Client: The target is a MarR family DNA-binding transcriptional regulator from Bacteroidales.

Target sequence: MDDRLYSLGLLVSRASIWLAKSLNASLEASNIDLPHSQFIVLRCLYYKDALSQLEIAQILSKDAAAIKRTIDNLEKKGLAVRIQVRNLKNSVCITDKGRELMPQALKVADRIIEEALAGFAEKDRKQLKDMLTKVYTNLKERERKDE

Starting minibinder: GKQPIMMVDVEGYLVNAFVYDDGRITAAVSTENQVKARSYEPEKPVKAPKIKLDPELEEENKKKLEELKAKGASISEIADAALEMAKEIVKRYQ

Backbone model:
Amino acid sequence: MDDRLYSLGLLVSRASIWLAKSLNASLEASNIDLPHSQFIVLRCLYYKDALSQLEIAQILSKDAAAIKRTIDNLEKKGLAVRIQVRNLKNSVCITDKGRELMPQALKVADRIIEEALAGFAEKDRKQLKDMLTKVYTNLKERERKDE
Amino acid sequence: GKQPIMMVDVEGYLVNAFVYDDGRITAAVSTENQVKARSYEPEKPVKAPKIKLDPELEEENKKKLEELKAKGASISEIADAALEMAKEIVKRYQ
Repeated sequence: MDDRLYSLGLLVSRASIWLAKSLNASLEASNIDLPHSQFIVLRCLYYKDALSQLEIAQILSKDAAAIKRTIDNLEKKGLAVRIQVRNLKNSVCITDKGRELMPQALKVADRIIEEALAGFAEKDRKQLKDMLTKVYTNLKERERKDE
Repeated sequence: GKQPIMMVDVEGYLVNAFVYDDGRITAAVSTENQVKARSYEPEKPVKAPKIKLDPELEEENKKKLEELKAKGASISEIADAALEMAKEIVKRYQ
């Protein structure tokens, strides 16, 4: 049977949407006031602090205006701050409050990933990650050549 | 919004502090390689007062931070001290 509706593109998109929905619901159920869009930005800062808004948008492959709004919300919550750092560079930095919140948010995210990958052997989990990375790399390489 | 409370260069550490309209305070210390940011949230939201920057107080606070650094305080300890200084500045106007 030809299953044209359930293309690889649709399946990847649907998996991404359901991961985000599941994380939102689980963070809320855990009384962590951190919608998915805010979680991914704060997570980025948690692992690599002092990034410009443009750098964050590039890392996350997100629209710059959406990242700006997300950072506005994080700043209102005291989880991140925009500051001028060395060499007059304006950066977004995670606060101590944000760093305190992230370990528990990461535990929730880890549980969601474990549930999403239920029934996968460790080799298959590693292979899935490698395959998705290669998809991104191939498309990024194509974009670089077209420049 | 937010209002600047303090911005000083402490021998290569750039120290910034702000108060937000709801009384939250942030302080951060940065170098070329590191940043440490601290936040304070009051037990109940309070309307932040208008802060008039005082250069003499800022110079006093800069000197205190320089002394802490000279005694071997970490960037985190400097950030903690900066947050406490910012809280005291806001207190003057409440």

Consultant: Every structure and binding effect here is computed, not measured.

Client: I'm worried K2I might wreck binding. Should I be?

Consultant: Yes, binding is predicted to worsen. The binder's Lys2 forms a salt bridge with target Glu75 and a hydrogen bond to the target's Arg82 backbone. Isoleucine's side chain can do neither, which may be why this mutant has no reliable bound model.

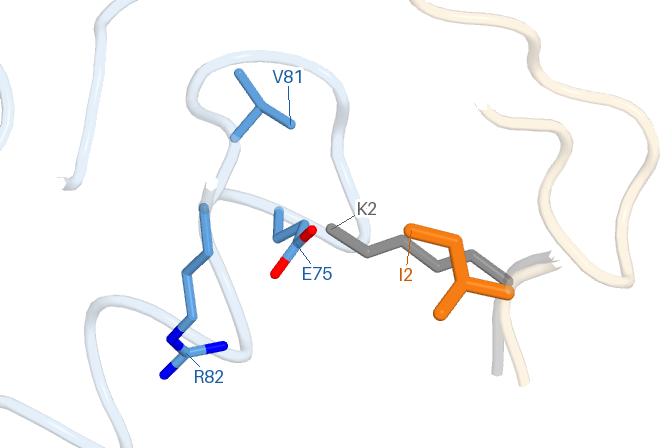
K2I laid onto the earlier pose, with the old side chain gray, the new one orange, and target Glu75, Val81 and Arg82 blue. Each close-up shows one of several predicted models, with close polar atoms joined by dashes; a bond that most other predictions lack is treated as absent in the text.

Client: Which way does predicted binding move with E32W?

Consultant: Downward. The binder's loop residue Glu32 only grazes target Arg86, yet with tryptophan the docking becomes uncertain. Losing a negative charge near that arginine could matter, as could the added bulk.

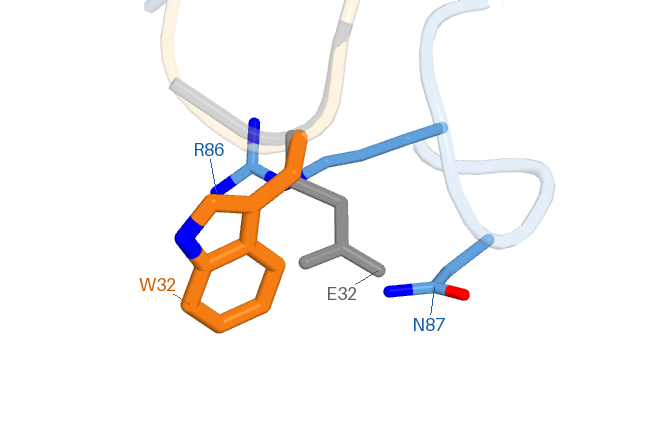
E32W laid onto the earlier pose, beside target Arg86 and Asn87.

Client: With N33D, would modelled binding get stronger?

Consultant: No, it is expected to weaken. Asn33, in the same binder loop, has no steady target contact, and the mutant cannot be placed confidently, so contacts don't explain the loss.

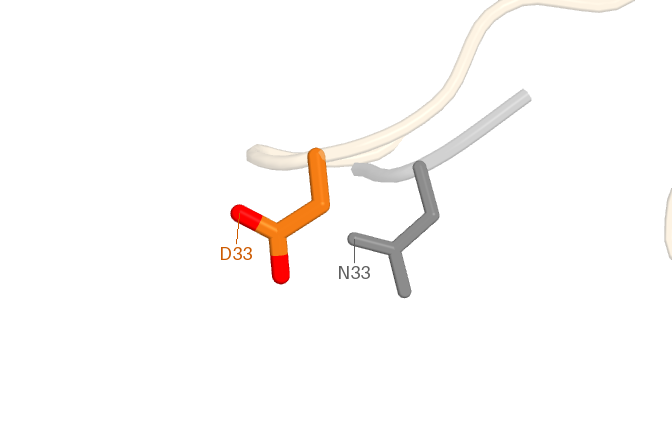
N33D, with no target residue close enough to draw.

Client: Could V35I boost predicted affinity?

Consultant: No, it likely stays level. In the binder's fourth strand, Val35 rests against target Asp49 and Cys93. Isoleucine keeps Cys93 and trades Asp49 for the target's Ala50, Ile83 and Val85. Touching more residues brings no clear benefit, so the start remains the running best.

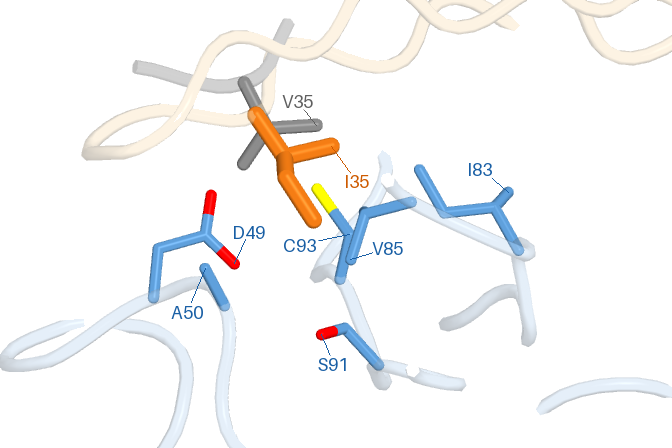
V35I among target Asp49, Ala50, Ile83, Val85 and Cys93.

Client: If T26I were made, would binding suffer?

Consultant: No, it is predicted to improve, making this the running best. Thr26, in the binder's third strand, hardly reaches target Val81, whereas isoleucine packs against it. A larger, nonpolar side chain plausibly suits that hydrophobic neighbour. Elsewhere, binder Leu14 gains contact with target Arg86, while binder Arg24 loses its hydrogen bond to the target's Lys76 backbone.

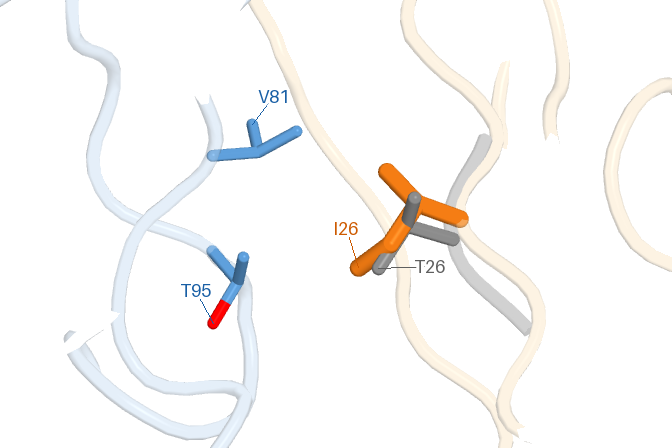
T26I beside target Val81 and Thr95.

Client: Should I worry about adding L14F to that?

Consultant: Yes, predicted binding worsens. Leu14, in the binder's second strand, lies against target Val85 and Arg86; phenylalanine keeps only Val85. Packing on target Ile83 increases elsewhere, but binder Ser30 and Ala37 lose hydrogen bonds to the target backbone, suggesting that the ring shifts the fit.

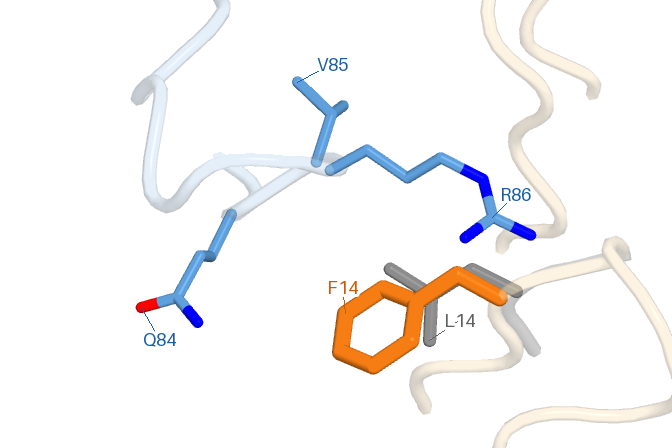
L14F near target Gln84, Val85 and Arg86.

Client: In which direction does N16G take binding?

Consultant: Sharply downward, in the prediction. Asn16, also in the binder's second strand, hydrogen-bonds to the backbone of target Gln84. Glycine removes that side chain and may loosen the strand too. No dependable complex emerges.

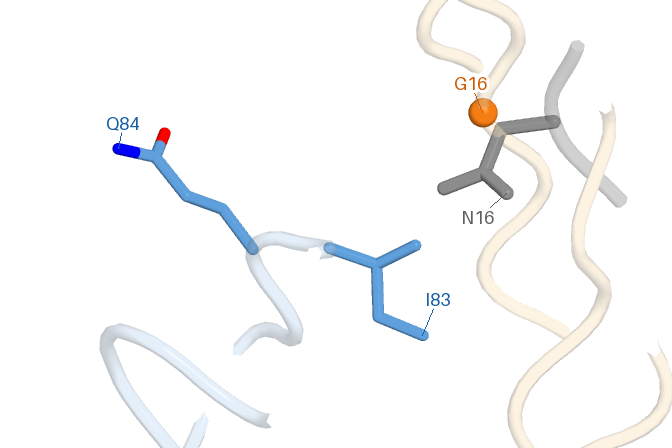
N16G beside target Ile83 and Gln84.

Client: Would Y20L strengthen modelled binding?

Consultant: No, it is predicted to weaken greatly. The binder's Tyr20, further along that strand, both leans on target Glu75 and hydrogen-bonds to it. Leucine lacks the ring and the hydroxyl, and its binding mode is unresolved, so either loss could be responsible.

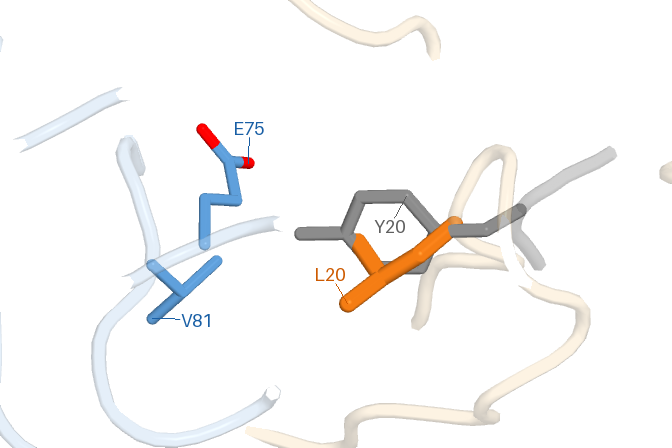
Y20L laid onto the earlier pose, near target Glu75 and Val81.

Client: Could G12W together with T31E boost predicted affinity?

Consultant: No, the pair likely reduces it. Both binder loop positions initially brush target Arg86. Trp12 hydrogen-bonds to it through the backbone, as do binder Glu11 and Tyr13, while Glu31 has no steady contact. However, binder Leu14 loses its packing on that arginine, and binder Ser39 loses its backbone bond to target Asp96. Neither substitution can be blamed alone.

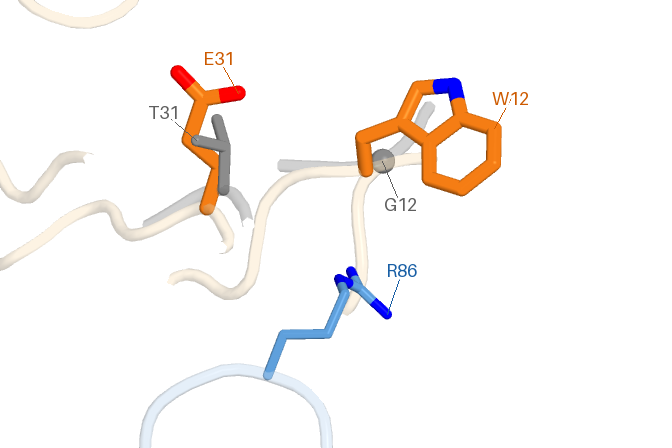
G12W and T31E around target Arg86.

Client: Would binding suffer with S30L?

Consultant: Yes, predicted binding suffers badly. Ser30, in the binder's third strand, sits against target Val85 and hydrogen-bonds to the target's Arg86 backbone. The mutant has no convincing placement, perhaps because leucine is too large and lacks the hydroxyl.

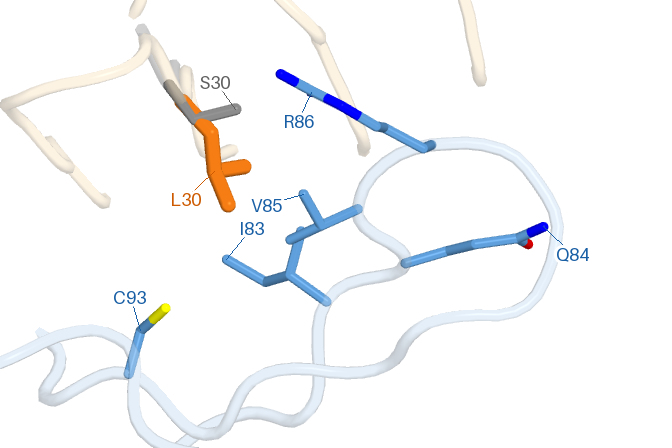
S30L among target Ile83, Gln84, Val85 and Arg86.

Client: Is S30E a cause for concern?

Consultant: Yes, binding is predicted to be far worse, again without a trustworthy pose. Glutamate is polar, but it is longer than serine and cannot donate a hydrogen bond when charged. Both mutants suggest a need for a small hydroxyl side chain.

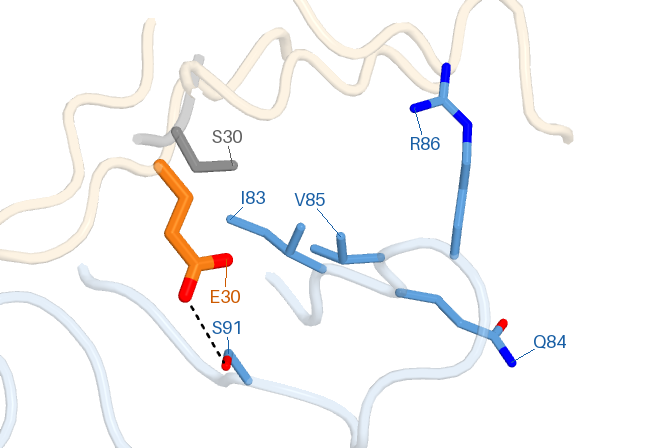
S30E among target Ile83, Gln84, Val85 and Arg86.

Client: Which way does binding go with K2Q?

Consultant: Steeply down, as modelled, and the bound arrangement is uncertain. Glutamine could in principle bond to the target's Arg82 backbone, but cannot replace the salt bridge to target Glu75. Together with K2I, this points to the positive charge.

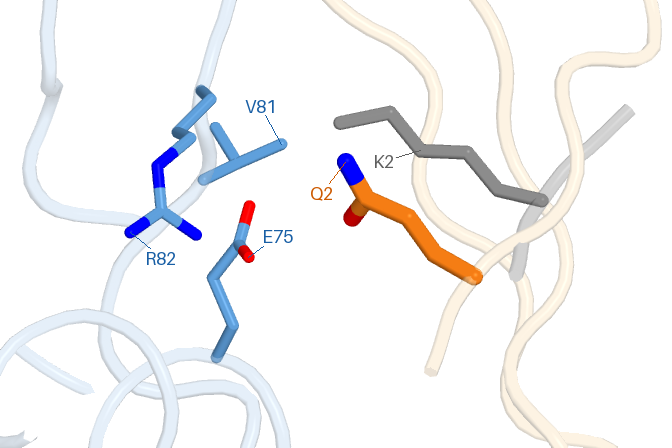
K2Q near target Glu75, Val81 and Arg82.

Client: If the binder carried F18I, would predicted binding get stronger?

Consultant: Yes, it is expected to strengthen, and F18I joins T26I in the running best. Phe18, in the binder's second strand, packs against target Ile83. Isoleucine only skims target Val81, but binder Ala28 now settles against Ile83. The smaller, strand-favoring side chain may let its neighbours fit better.

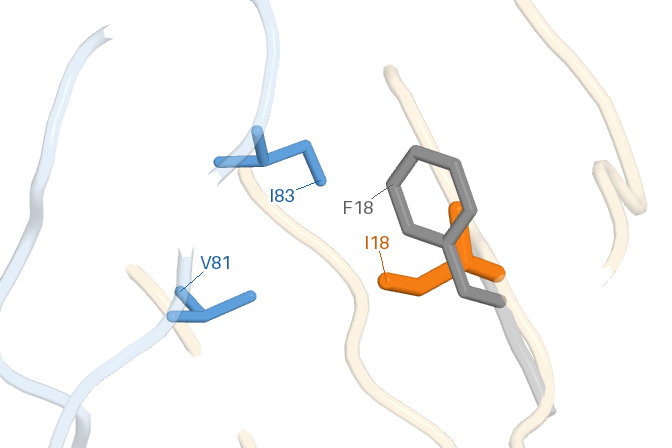
F18I beside target Val81 and Ile83.

Client: Could K2L plus E32D raise predicted affinity?

Consultant: No, it likely falls a long way, with no credible docking. Leucine removes binder Lys2's bonds to target Glu75 and Arg82, while aspartate shortens a loop residue that just grazes target Arg86 and Asn87. The other Lys2 mutants make the lost charge a suspect, but this pair doesn't separate the effects.

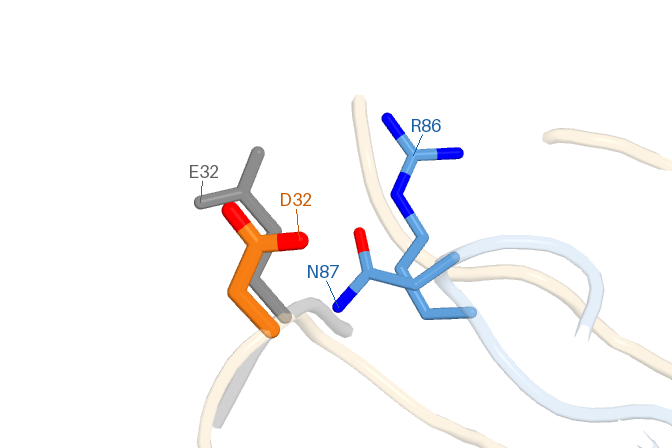
E32D near target Arg86 and Asn87.

Client: Would N16E hurt binding?

Consultant: Yes, severely, by prediction. In the running best, Asn16 lies against target Ile83 and bonds to the target's Gln84 backbone. Glutamate swaps a hydrogen-bond donor for a longer, charged group, and no reliable pose results. As with glycine, losing the amide may be the problem.

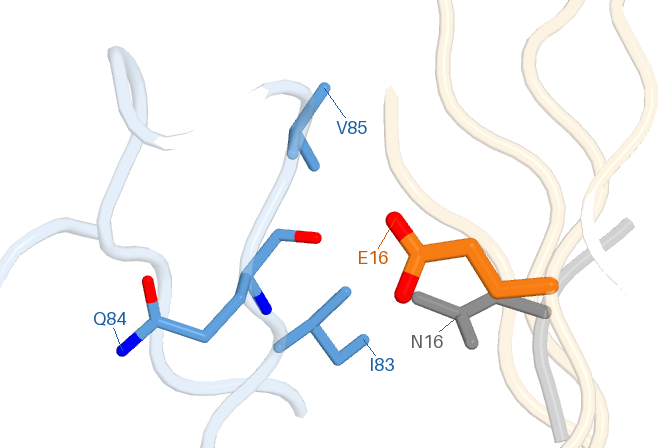
N16E beside target Ile83, Gln84 and Val85.

Client: Should I be uneasy about S39T with I51F?

Consultant: No, predicted binding is about the same, so neither is kept. In the binder's fourth strand, threonine preserves serine's backbone and side-chain hydrogen bonds to target Asp96, and adds contact with target Thr95. Binder loop position 51 has no steady target contact either way.

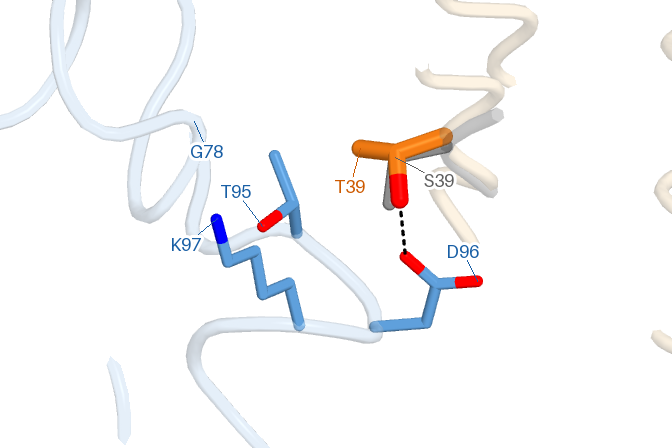
S39T near target Gly78, Thr95, Asp96 and Lys97.

Client: And the direction for A37V with R38Y?

Consultant: Upward: predicted binding improves, and both are kept. In the binder's fourth strand, Val37 retains alanine's backbone-to-backbone hydrogen bond with target Asp96 and adds packing against target Thr95. Binder Arg38 rests on Asp96, which tyrosine scarcely reaches. Valine's extra bulk may help, but neither substitution is tested alone.

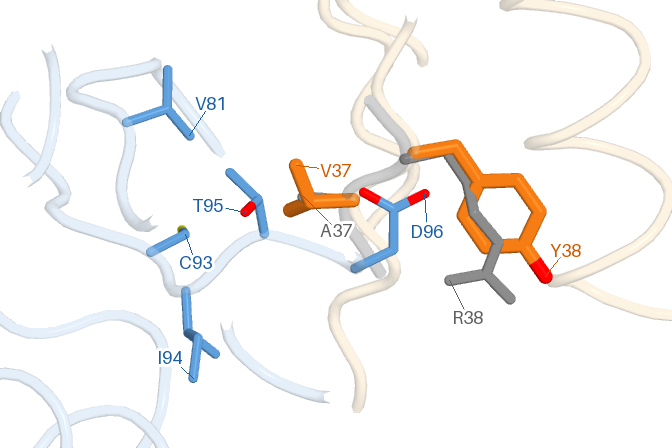
A37V and R38Y near target Val81, Cys93, Ile94, Thr95 and Asp96.

Client: Which design is best overall?

Consultant: The one carrying T26I, F18I, A37V and R38Y. It is predicted to bind far better than the start, with a confidently modelled interface.

Final sequence: GKQPIMMVDVEGYLVNAIVYDDGRIIAAVSTENQVKVYSYEPEKPVKAPKIKLDPELEEENKKKLEELKAKGASISEIADAALEMAKEIVKRYQ

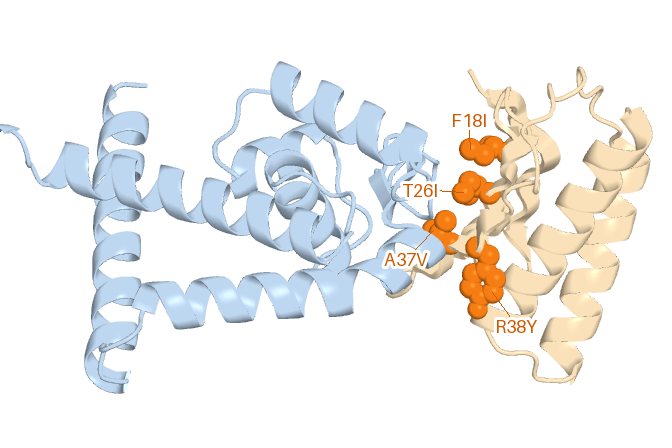
The final complex, with the target pale blue, the binder pale orange and side chains that differ from the start as orange spheres.

Client: What does this target want from a binder?

Consultant: The predictions favor aliphatic side chains over the target's Val81, Ile83, Val85 and Thr95. In the final binder, Ile26 covers Val81, Ile18 and Ala28 meet Ile83, Leu14 and Val35 meet Val85, and Val37 rests on Thr95.

They also favor specific polar partners around that patch: binder Lys2 and Tyr20 for target Glu75, and binder Asn16 and Ser30 for the target backbone at Gln84 and Arg86. Serine or threonine at binder position 39 serves target Asp96. Binder Asp9 and Glu41 form salt bridges with target Arg86 and Lys97, though no mutant tests them.

In the binder, the predictions argue against removing the charge at 2, the amide at 16 or the tyrosine at 20, against enlarging Leu14 or Ser30, and against assuming that a loop residue with little contact is free to change.